Design review: a nanobody against a transglutaminase-like cysteine peptidase

The target is a transglutaminase-like cysteine peptidase from Hyphomicrobiales; the chain shown may be one domain of it. The binder is a nanobody, and both chains are numbered sequentially as shown, not by an antibody scheme.

Target sequence: MKSTLYIGGVFMLAMVWLTGPALGFSRNMQTLGGTSQPIGHYNFCKLYPSECNYRTPDSAPMKLNKAAWNRMVSINAKVNRDIIPMTDQDVFGVEEFWAYPKAVGDCEDYVLLKQKLLMQMGFRASDLLITIVRQTDGSGHAVLTVRTDHGDFILDNMHDEVLLWSQTDYTFLKRQSSVNTGRWTKLQDSRATFVGSIRK
Starting binder sequence: EVQLVESGGGLVQPGGSLRLSCAASGFFIFPFNVAWFRQAPGKEREFVAESGPFEILGYGASVVGRFTMSRDDSKNTVYLQMNSLRAEDTAVYYCAARASSRSSGDYDYWGQGTLVTVSS

Backbone model:
């Protein structure tokens, strides 16, 4: 029947729209509005003001291609390999000191270096967002979000695998604003609604 | 729950064609390499084809030139077009996925398989 062909187009569109969450936010995080800057990032911005005063119009995520994907993967693996994990207290004598690592650092330091190196390779600041998450044991952790038209991907000092944010075990709390590197935004992460998590 | 589900298997005559699909649910396939494997009764599992996020990575020697892999990330699905089918292509076909950023060969997710029978 000819209605099956226009319904076939509608079926194809409906199948496409129904194969993921109906409203499209499962690939990219949804923001909930401004929130407080982490104190370590505030102090980092005092040391490196130019890293925190970048502003850009709200723009679509970067168009991901093979070269960009390979750079994300290689920088994640390289920084993870080259920096020896230590807490800020072990290196600087204070908890939560954010700095570019030379050879030793903790999760925030990995994230800062990855952000810098990727920007030097042509990534936009609006697409490279420092992100605070909670681990399954309840502890805080910092990762780098790469915002793309294929979704938000996570560069993590604890894993060389580059996965979508929703494919990680973390709870996503807040991240840098895509329009102002000195500001932060709260994130929506209710996986019971979007990723088919089992109610506990 | 994470699943890979194969479909499109069936009975086909030698020289014929089939198109297999592997649909992912509970995760997006984009950051993954997705591969096809096959296993005939009483034989070892054999590599058939693998696709990365942006390119086809390779084909098994027994199928190169006859099989073509493709993927449609918007449908969260990969495909295996099998042409010029032969009796020795009779097997259960499995899809499997691993993160494309890993260098090791282990696959994290496996489908249940779909049977392809090539006989006159």
């Amino acid at each position: 029947m000819k209605s099956t062909l226009y319904i076939g187009g509608v079926f194809m569109l409906a199948m496409v729209w129904l194969t993921g969450p109906a409203l499209g936010f499962s690939r990219n995080m949804q923001t909930l509005g401004g929130t407080s800057q982490p104190i370590g990032h505030y102090n980092f911005c005092k040391l490196y003001p130019s890293e925190c005063n970048y502003r850009t119009p709200d723009s679509a995520p970067m168009k991901l291609n093979k070269a960009a994907w390979n750079r994300m993967v290689s920088i994640n693996a390289k920084v993870n390999r080259d920096i020896i994990p230590m807490t800020d207290q072990d290196v600087f004598g204070v908890e939560e000191f954010w700095a570019y690592p030379k050879a030793v650092g903790d999760c925030e330091d990995y994230v800062l270096l990855k952000q810098k190196l990727l920007m030097q390779m042509g990534f936009r600041a609006s697409d490279l967002l420092i992100t605070i998450v909670r681990q399954t044991d309840g502890s805080g952790h910092a990762v780098l979000t790469v915002r793309t038209d294929h979704g938000d991907f996570i560069l993590d000092n604890m894993h060389d695998e580059v996965l979508l944010w929703s494919q990680t075990d973390y709870t996503f709390l807040k991240r840098q604003s895509s329009v102002n590197t000195g500001r932060w935004t709260k994130l929506q992460d209710s996986r019971a609604t979007f990723v088919g998590s089992i109610r506990k | 729950e994470v699943q890979l589900v194969e479909s499109g298997g069936g009975l086909v005559q030698p020289g014929g064609s089939l198109r297999l699909s592997c649909a992912a649910s509970g995760f997006f396939i984009f950051p993954f390499n997705v591969a096809w494997f096959r296993q005939a009764p009483g034989k070892e599992r054999e590599f058939v084809a693998e696709s990365g996020p942006f390119e086809i990575l390779g084909y098994g020697a027994s199928v190169v030139g006859r099989f073509t892999m493709s993927r449609d990330d918007s449908k969260n699905t990969v495909y295996l077009q099998m042409n010029s089918l032969r009796a020795e292509d009779t097997a259960v076909y499995y899809c499997a996925a691993r993160a494309s950023s890993r260098s090791s060969g282990d696959y994290d997710y496996w489908g249940q398989g779909t049977l392809v029978t090539v006989s006159s």

The structures here are computed, and the outcomes are predicted changes in binding, not measured ones. Whether any of these designs really binds is unknown.

The site on the target mixes greasy and charged surface. L64, W69, F153 and L164 offer hydrophobic contact, with H150 among them. R27 and K66 are basic, while D160 and E161 form an acidic edge beside V162 and L163. In the starting model, the binder's CDR1 laid F28, F30, P31 and F32 across the greasy part. In CDR2, F54 covered L64, N65, K66 and W69, and E55 formed a salt bridge with K66. CDR3 faced the acidic edge, where R102 paired with E161. Each candidate below was built on the baseline, meaning the best design up to that point.

Candidate 1 carried the replacement F54I in CDR2. In the baseline, F54 lay against the target's L64, N65, K66 and W69. Record for F54I: the predicted outcome was a large loss of affinity, so the baseline stayed as it was. The model found no reliable placement for I54, so there were no new contacts to read. Isoleucine is greasy but has no aromatic ring, which may be what this spot beside W69 and K66 lacked.

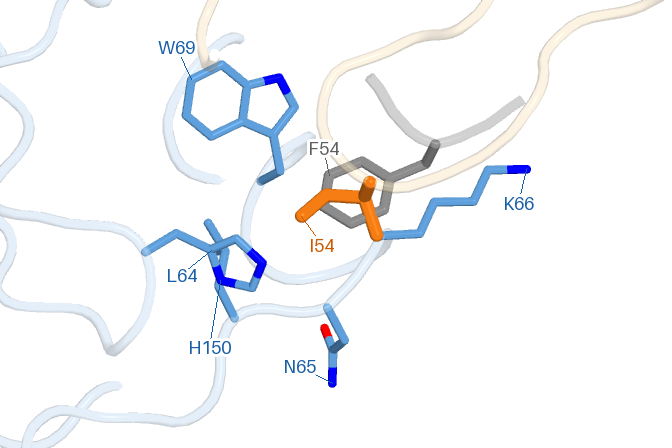
F54I in close-up, with the old side chain in gray, the new one in orange and the target's L64, N65, K66, W69 and H150 in blue. Throughout, dashed lines are the polar contacts of just the one model drawn; some don't hold up in repeat predictions, and the text doesn't count them.

Candidate 2 carried F32T in CDR1, where F32 touched the target's L163. Variant F32T on the binder had a predicted affinity about matched to the baseline, and it was not carried forward. T32 made no lasting contact, and the binder shifted in the model. S100 and the backbone of S101 gained hydrogen bonds to E161, while S100 lost its bond to W69, A99 its contact with E161, and the backbone of F28 its bond to Q167. These gains and losses may roughly have cancelled.

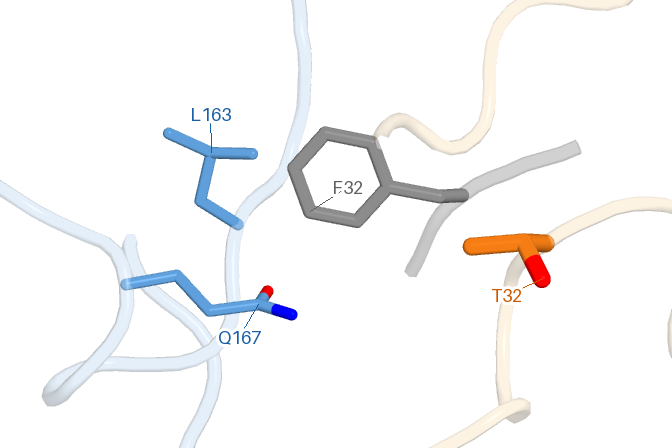
F32T in close-up, with the target's L163 and Q167.

Candidate 3 carried S101H in CDR3. S101 touched the target's V73, E161 and V162, and its side chain hydrogen-bonded to the backbone of V162. Comment attached to S101H: it was predicted to help binding, and it became the new baseline. H101 rested against D160 and E161, and in the shifted model the binder's P53 reached W69. The salt bridge from R102 to E161 was lost. Histidine is larger than serine and can carry positive charge, which plausibly suits this acidic edge.

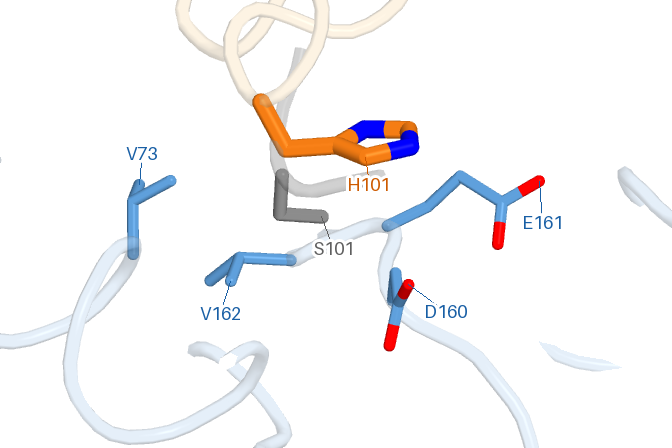
S101H in close-up, with the target's V73, D160, E161 and V162.

Candidate 4 returned to CDR2 with F54Q. F54 still covered the target's L64, N65, K66 and W69. With F54Q in place, predicted binding to the target was far weaker than for the baseline, which was kept. Again the model gave no trustworthy position for the new side chain. Glutamine is polar and has no ring, so it probably could not replace the greasy aromatic surface of phenylalanine.

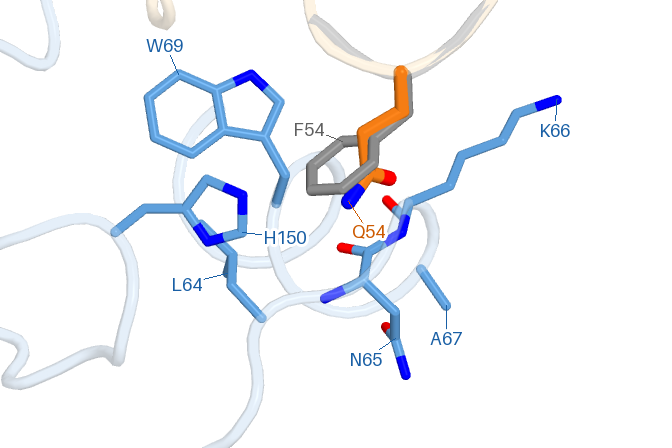
F54Q in close-up, the variant laid onto the earlier design's pose, with the target's L64, N65, K66, A67, W69 and H150.

Candidate 5 carried F28Y in CDR1, where F28 lay against the target's F25, R27 and L164. Should the binder carry F28Y, its affinity for the target was predicted to rise, and the replacement was carried forward. Y28 kept all three contacts and added side-chain hydrogen bonds to R27 and to the backbone of H150. The likely reason is that tyrosine keeps the aromatic ring and adds a hydroxyl that can form hydrogen bonds.

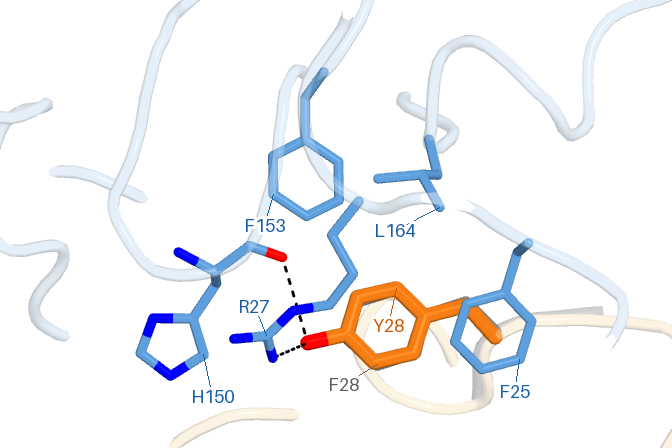
F28Y in close-up, with the target's F25, R27, H150, F153 and L164.

Candidate 6 made two replacements, Y28T in CDR1 and H101S in CDR3. Y28 held the contacts and hydrogen bonds just described, and H101 rested against the target's D160 and E161. Record for Y28T with H101S: the predicted outcome was a large loss of affinity, and the baseline did not change. T28 kept only a backbone hydrogen bond, to Q167. S101 touched V73 and E161 and hydrogen-bonded to the backbone of D160 and E161. Threonine has no ring to cover R27 and L164, but the two changes came together and their shares cannot be separated.

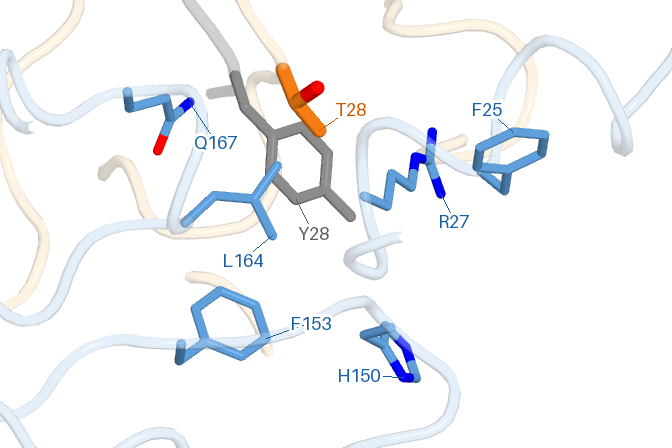
Y28T in close-up, with the target's F25, R27, H150, F153, L164 and Q167.

Candidate 7 carried A99V in CDR3, where A99 touched the target's E161. Variant A99V on the binder had a predicted affinity below that of the baseline, and it was set aside. V99 still met E161, but the binder moved. H101 gained contact with V73 and hydrogen bonds to the backbone of D160 and V162. In exchange, Y28 lost its bond to the backbone of H150, F32 left L163 and P53 left W69. Valine adds greasy bulk beside a charged residue and cannot hydrogen-bond through its side chain, a likely poor match.

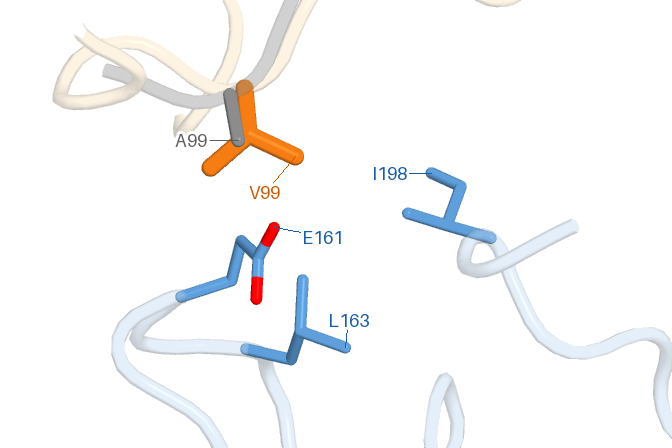
A99V in close-up, with the target's E161, L163 and I198.

Candidate 8 carried F30N in CDR1, where F30 sat among the target's L64, W69, H150 and F153. Comment attached to F30N: it was predicted to hurt binding badly, and the baseline stood. N30 was not idle, since its side chain hydrogen-bonded to R27 and to the backbone of H150 and it touched F153 and L164. It no longer met L64 or W69, however, and Y28 lost its own bonds to R27 and H150. A small polar side chain probably could not repay the lost hydrophobic contact.

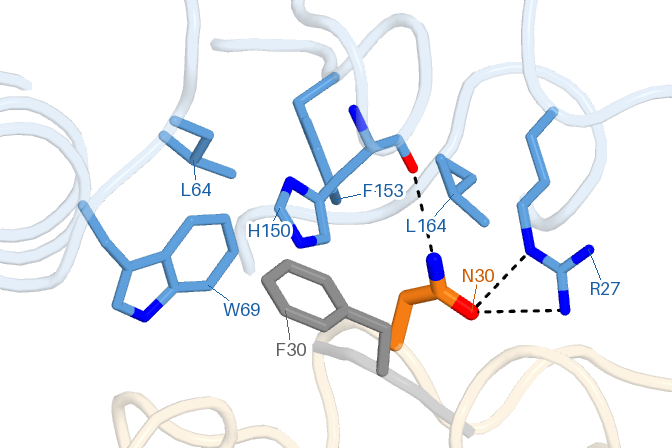
F30N in close-up, with the target's R27, L64, W69, H150, F153 and L164.

Candidate 9 tried the same CDR1 position with F30Y, against the same four target residues, L64, W69, H150 and F153. With F30Y in place, predicted binding to the target was far weaker than for the baseline, which was retained. The model did not settle on a position for Y30, so the contacts cannot explain the result. One possibility is that the added hydroxyl was unwelcome among greasy neighbors.

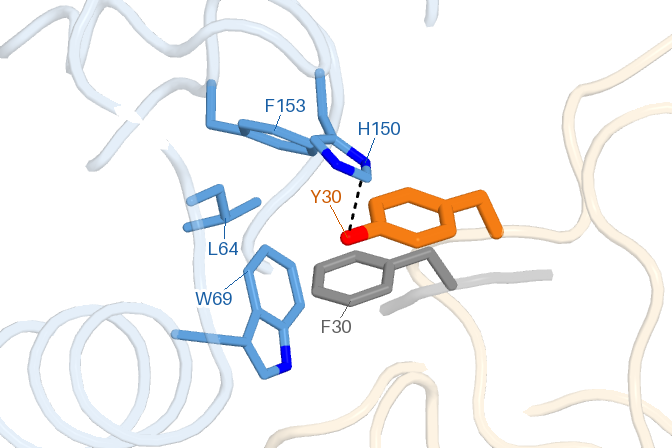
F30Y in close-up, with the target's L64, W69, H150 and F153.

Candidate 10 carried A99H in CDR3, where A99 touched only the target's E161. Should the binder carry A99H, its affinity for the target was predicted to rise, and it became the new baseline. H99 met both E161 and V162, and its side chain hydrogen-bonded to the backbone of V162. The one contact lost elsewhere was Y28 with F25. Histidine probably suited this spot because it offers both a larger surface and a polar ring that can hydrogen-bond.

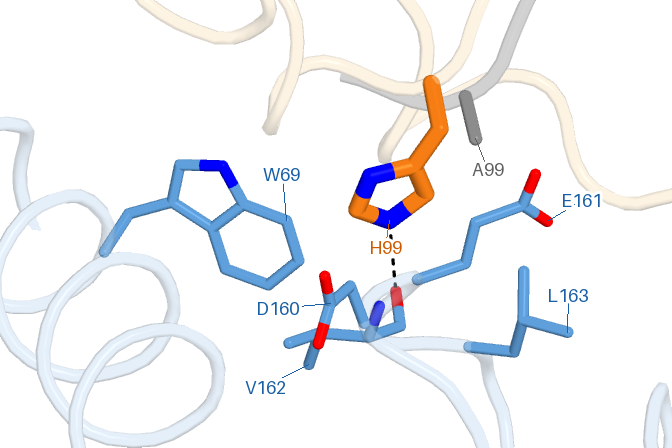
A99H in close-up, with the target's W69, D160, E161, V162 and L163.

Candidate 11 made two replacements, F30L in CDR1 and D106P in CDR3. F30 lay against the target's L64, W69, H150 and F153, while D106 had no lasting contact with the target. Record for F30L with D106P: the predicted outcome was a gain of affinity, and both were carried forward. L30 kept L64, W69 and H150 but gave up F153, and P106 still touched nothing on the target. The contacts do not explain the gain, and neither change was tested alone.

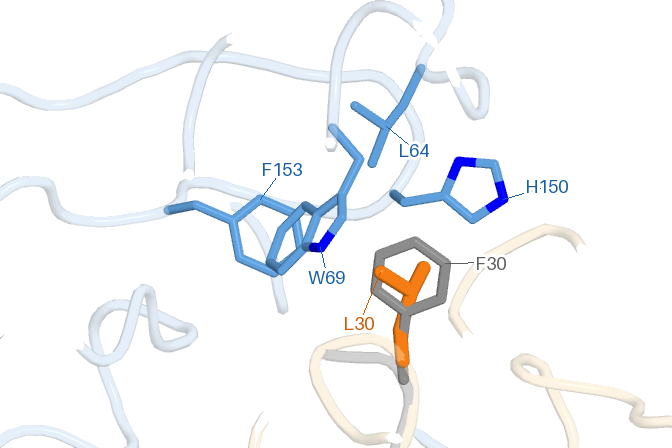
F30L in close-up, with the target's L64, W69, H150 and F153.

Candidate 12 paired F27M with L30E, both in CDR1. F27 only grazed the target's Q167, while L30 lay against L64, W69 and H150. Variant F27M with L30E on the binder had a predicted affinity far below that of the baseline, which was kept. Neither new side chain had a dependable position in the model. Placing a negative charge beside L64 and W69 was probably costly, though the part played by F27M is unknown.

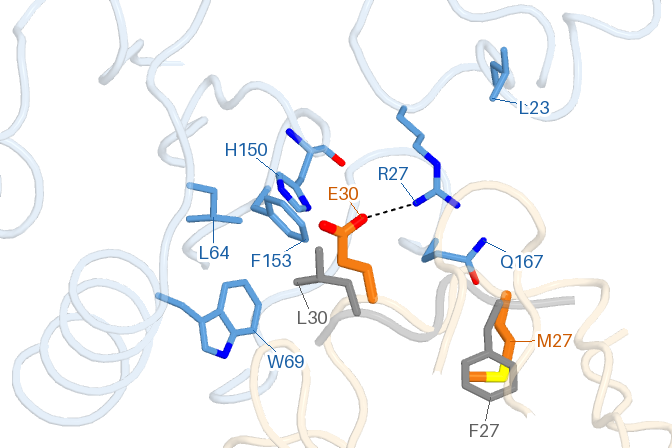
L30E and F27M in close-up, with the target's L23, R27, L64, W69, H150, F153 and Q167.

Candidate 13 combined F27N in CDR1 with F54Y in CDR2. F27 made its slight contact with the target's Q167, and F54 now covered L64, N65, K66, W69 and H150. Comment attached to F27N with F54Y: together they were predicted to hurt binding badly, and the baseline was unchanged. N27 rested on Q167, while Y54 kept N65, K66 and W69 but lost L64 and H150. P31 also left F153. The reduced greasy contact around position 54 may have contributed, but the pair was not separated.

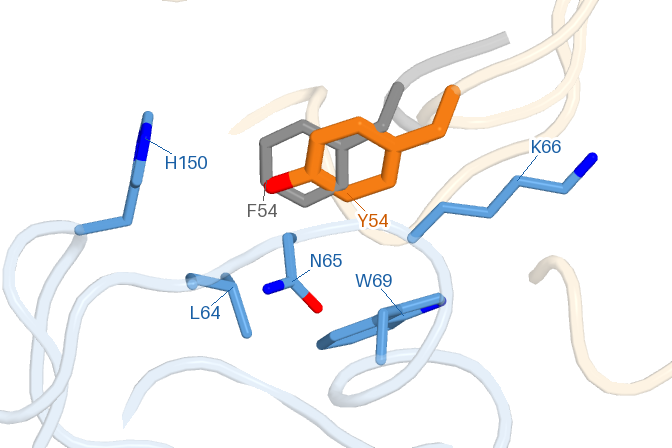
F54Y in close-up, with the target's L64, N65, K66, W69 and H150.

Candidate 14 paired F32L in CDR1 with E55D in CDR2. F32 touched the target's L163, and E55 held its salt bridge with K66. With F32L and E55D in place, predicted binding to the target was weaker than for the baseline, so neither was kept. D55 preserved the salt bridge, but L32 had no lasting contact. P31 lost F153, and H99 lost V162 along with the hydrogen bond to its backbone. Those losses fit the result without showing which replacement caused them.

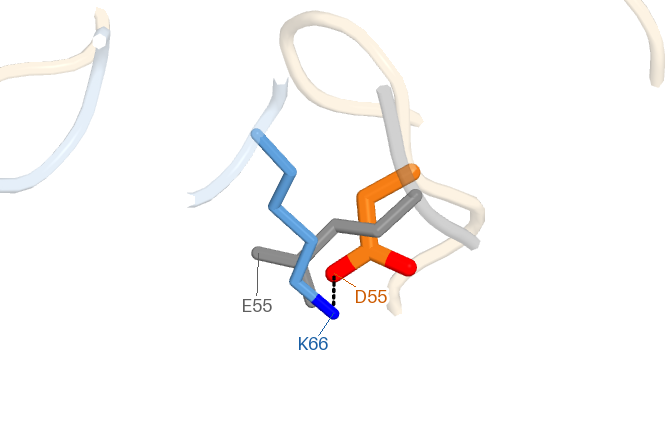
E55D in close-up, with the target's K66.

Candidate 15 carried L30H in CDR1, where L30 lay against the target's L64, W69 and H150. Should the binder carry L30H, its affinity for the target was predicted to fall steeply, and the baseline held. H30 made only faint contact with L64, H150 and F153 and none with W69, and Y28 lost its hydrogen bond to the backbone of H150. A polar ring was probably a poor substitute for a purely greasy side chain here.

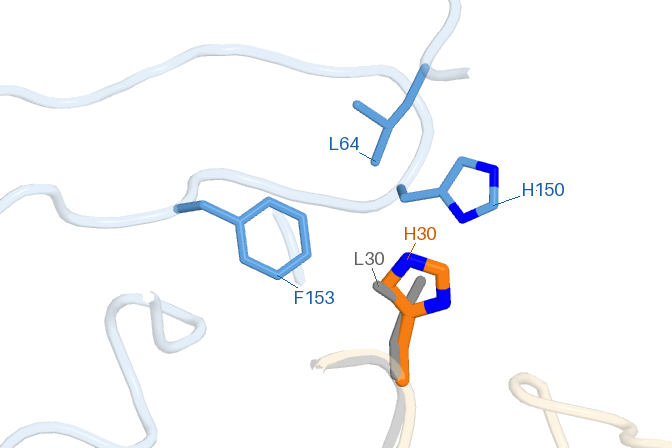
L30H in close-up, the old binder laid onto the new pose, with the target's L64, H150 and F153.

Candidate 16 carried Y28E in CDR1. Y28 touched the target's R27, F153 and L164 and hydrogen-bonded to the backbone of H150. Record for Y28E: the predicted outcome was a large loss of affinity, and the baseline was left in place. E28 formed a salt bridge with R27 and touched L164, but lost F153 and the bond to H150. L30 also left L64, and P31 left F153. The new charge pair probably did not make up for the lost aromatic surface.

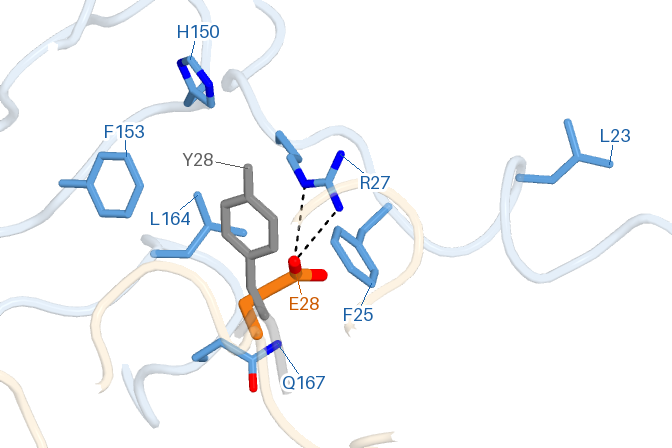
Y28E in close-up, with the target's L23, F25, R27, H150, F153, L164 and Q167.

The best design overall was therefore candidate 11, which carries F28Y, F30L, A99H, S101H and D106P. Its affinity was predicted to be far higher than that of the starting binder, and its modelled interface was confident.

Final binder sequence: EVQLVESGGGLVQPGGSLRLSCAASGFYILPFNVAWFRQAPGKEREFVAESGPFEILGYGASVVGRFTMSRDDSKNTVYLQMNSLRAEDTAVYYCAARHSHRSSGPYDYWGQGTLVTVSS

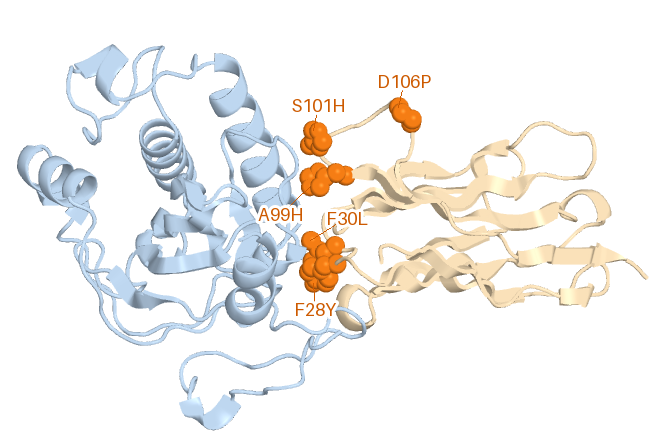
The whole final complex, with the target in pale blue, the binder in pale orange and the side chains that differ from the start as orange spheres.

What this target wants, as far as the predictions show, is a greasy core with polar contacts at its edges. Position 54 favored phenylalanine against L64, K66 and W69: isoleucine and glutamine each brought a large predicted loss, and tyrosine failed only in company with F27N, so it remains open. Position 30 favored a purely hydrophobic side chain. Phenylalanine served and leucine was kept, although leucine arrived with D106P; asparagine, tyrosine and histidine each fared far worse alone, as did glutamate alongside F27M.

Position 28 favored tyrosine, which joins aromatic surface to a hydrogen bond with H150. Glutamate was much worse there despite its salt bridge with R27, a reminder that a new polar bond need not repay lost hydrophobic contact. At the acidic edge, histidine was favored at 99 and 101, while valine at 99 was not.

Other positions are less settled. Threonine at 32 changed little in an early design, and leucine there was tested only together with E55D. An acid at 55 can pair with K66, but its worth was never isolated. P31, P53 and S100 touch the target in the final model and were never varied. For the next design, the predictions favor keeping 28, 30, 54, 99 and 101 as they now stand, avoiding polar or charged side chains at 30, and testing D106P by itself.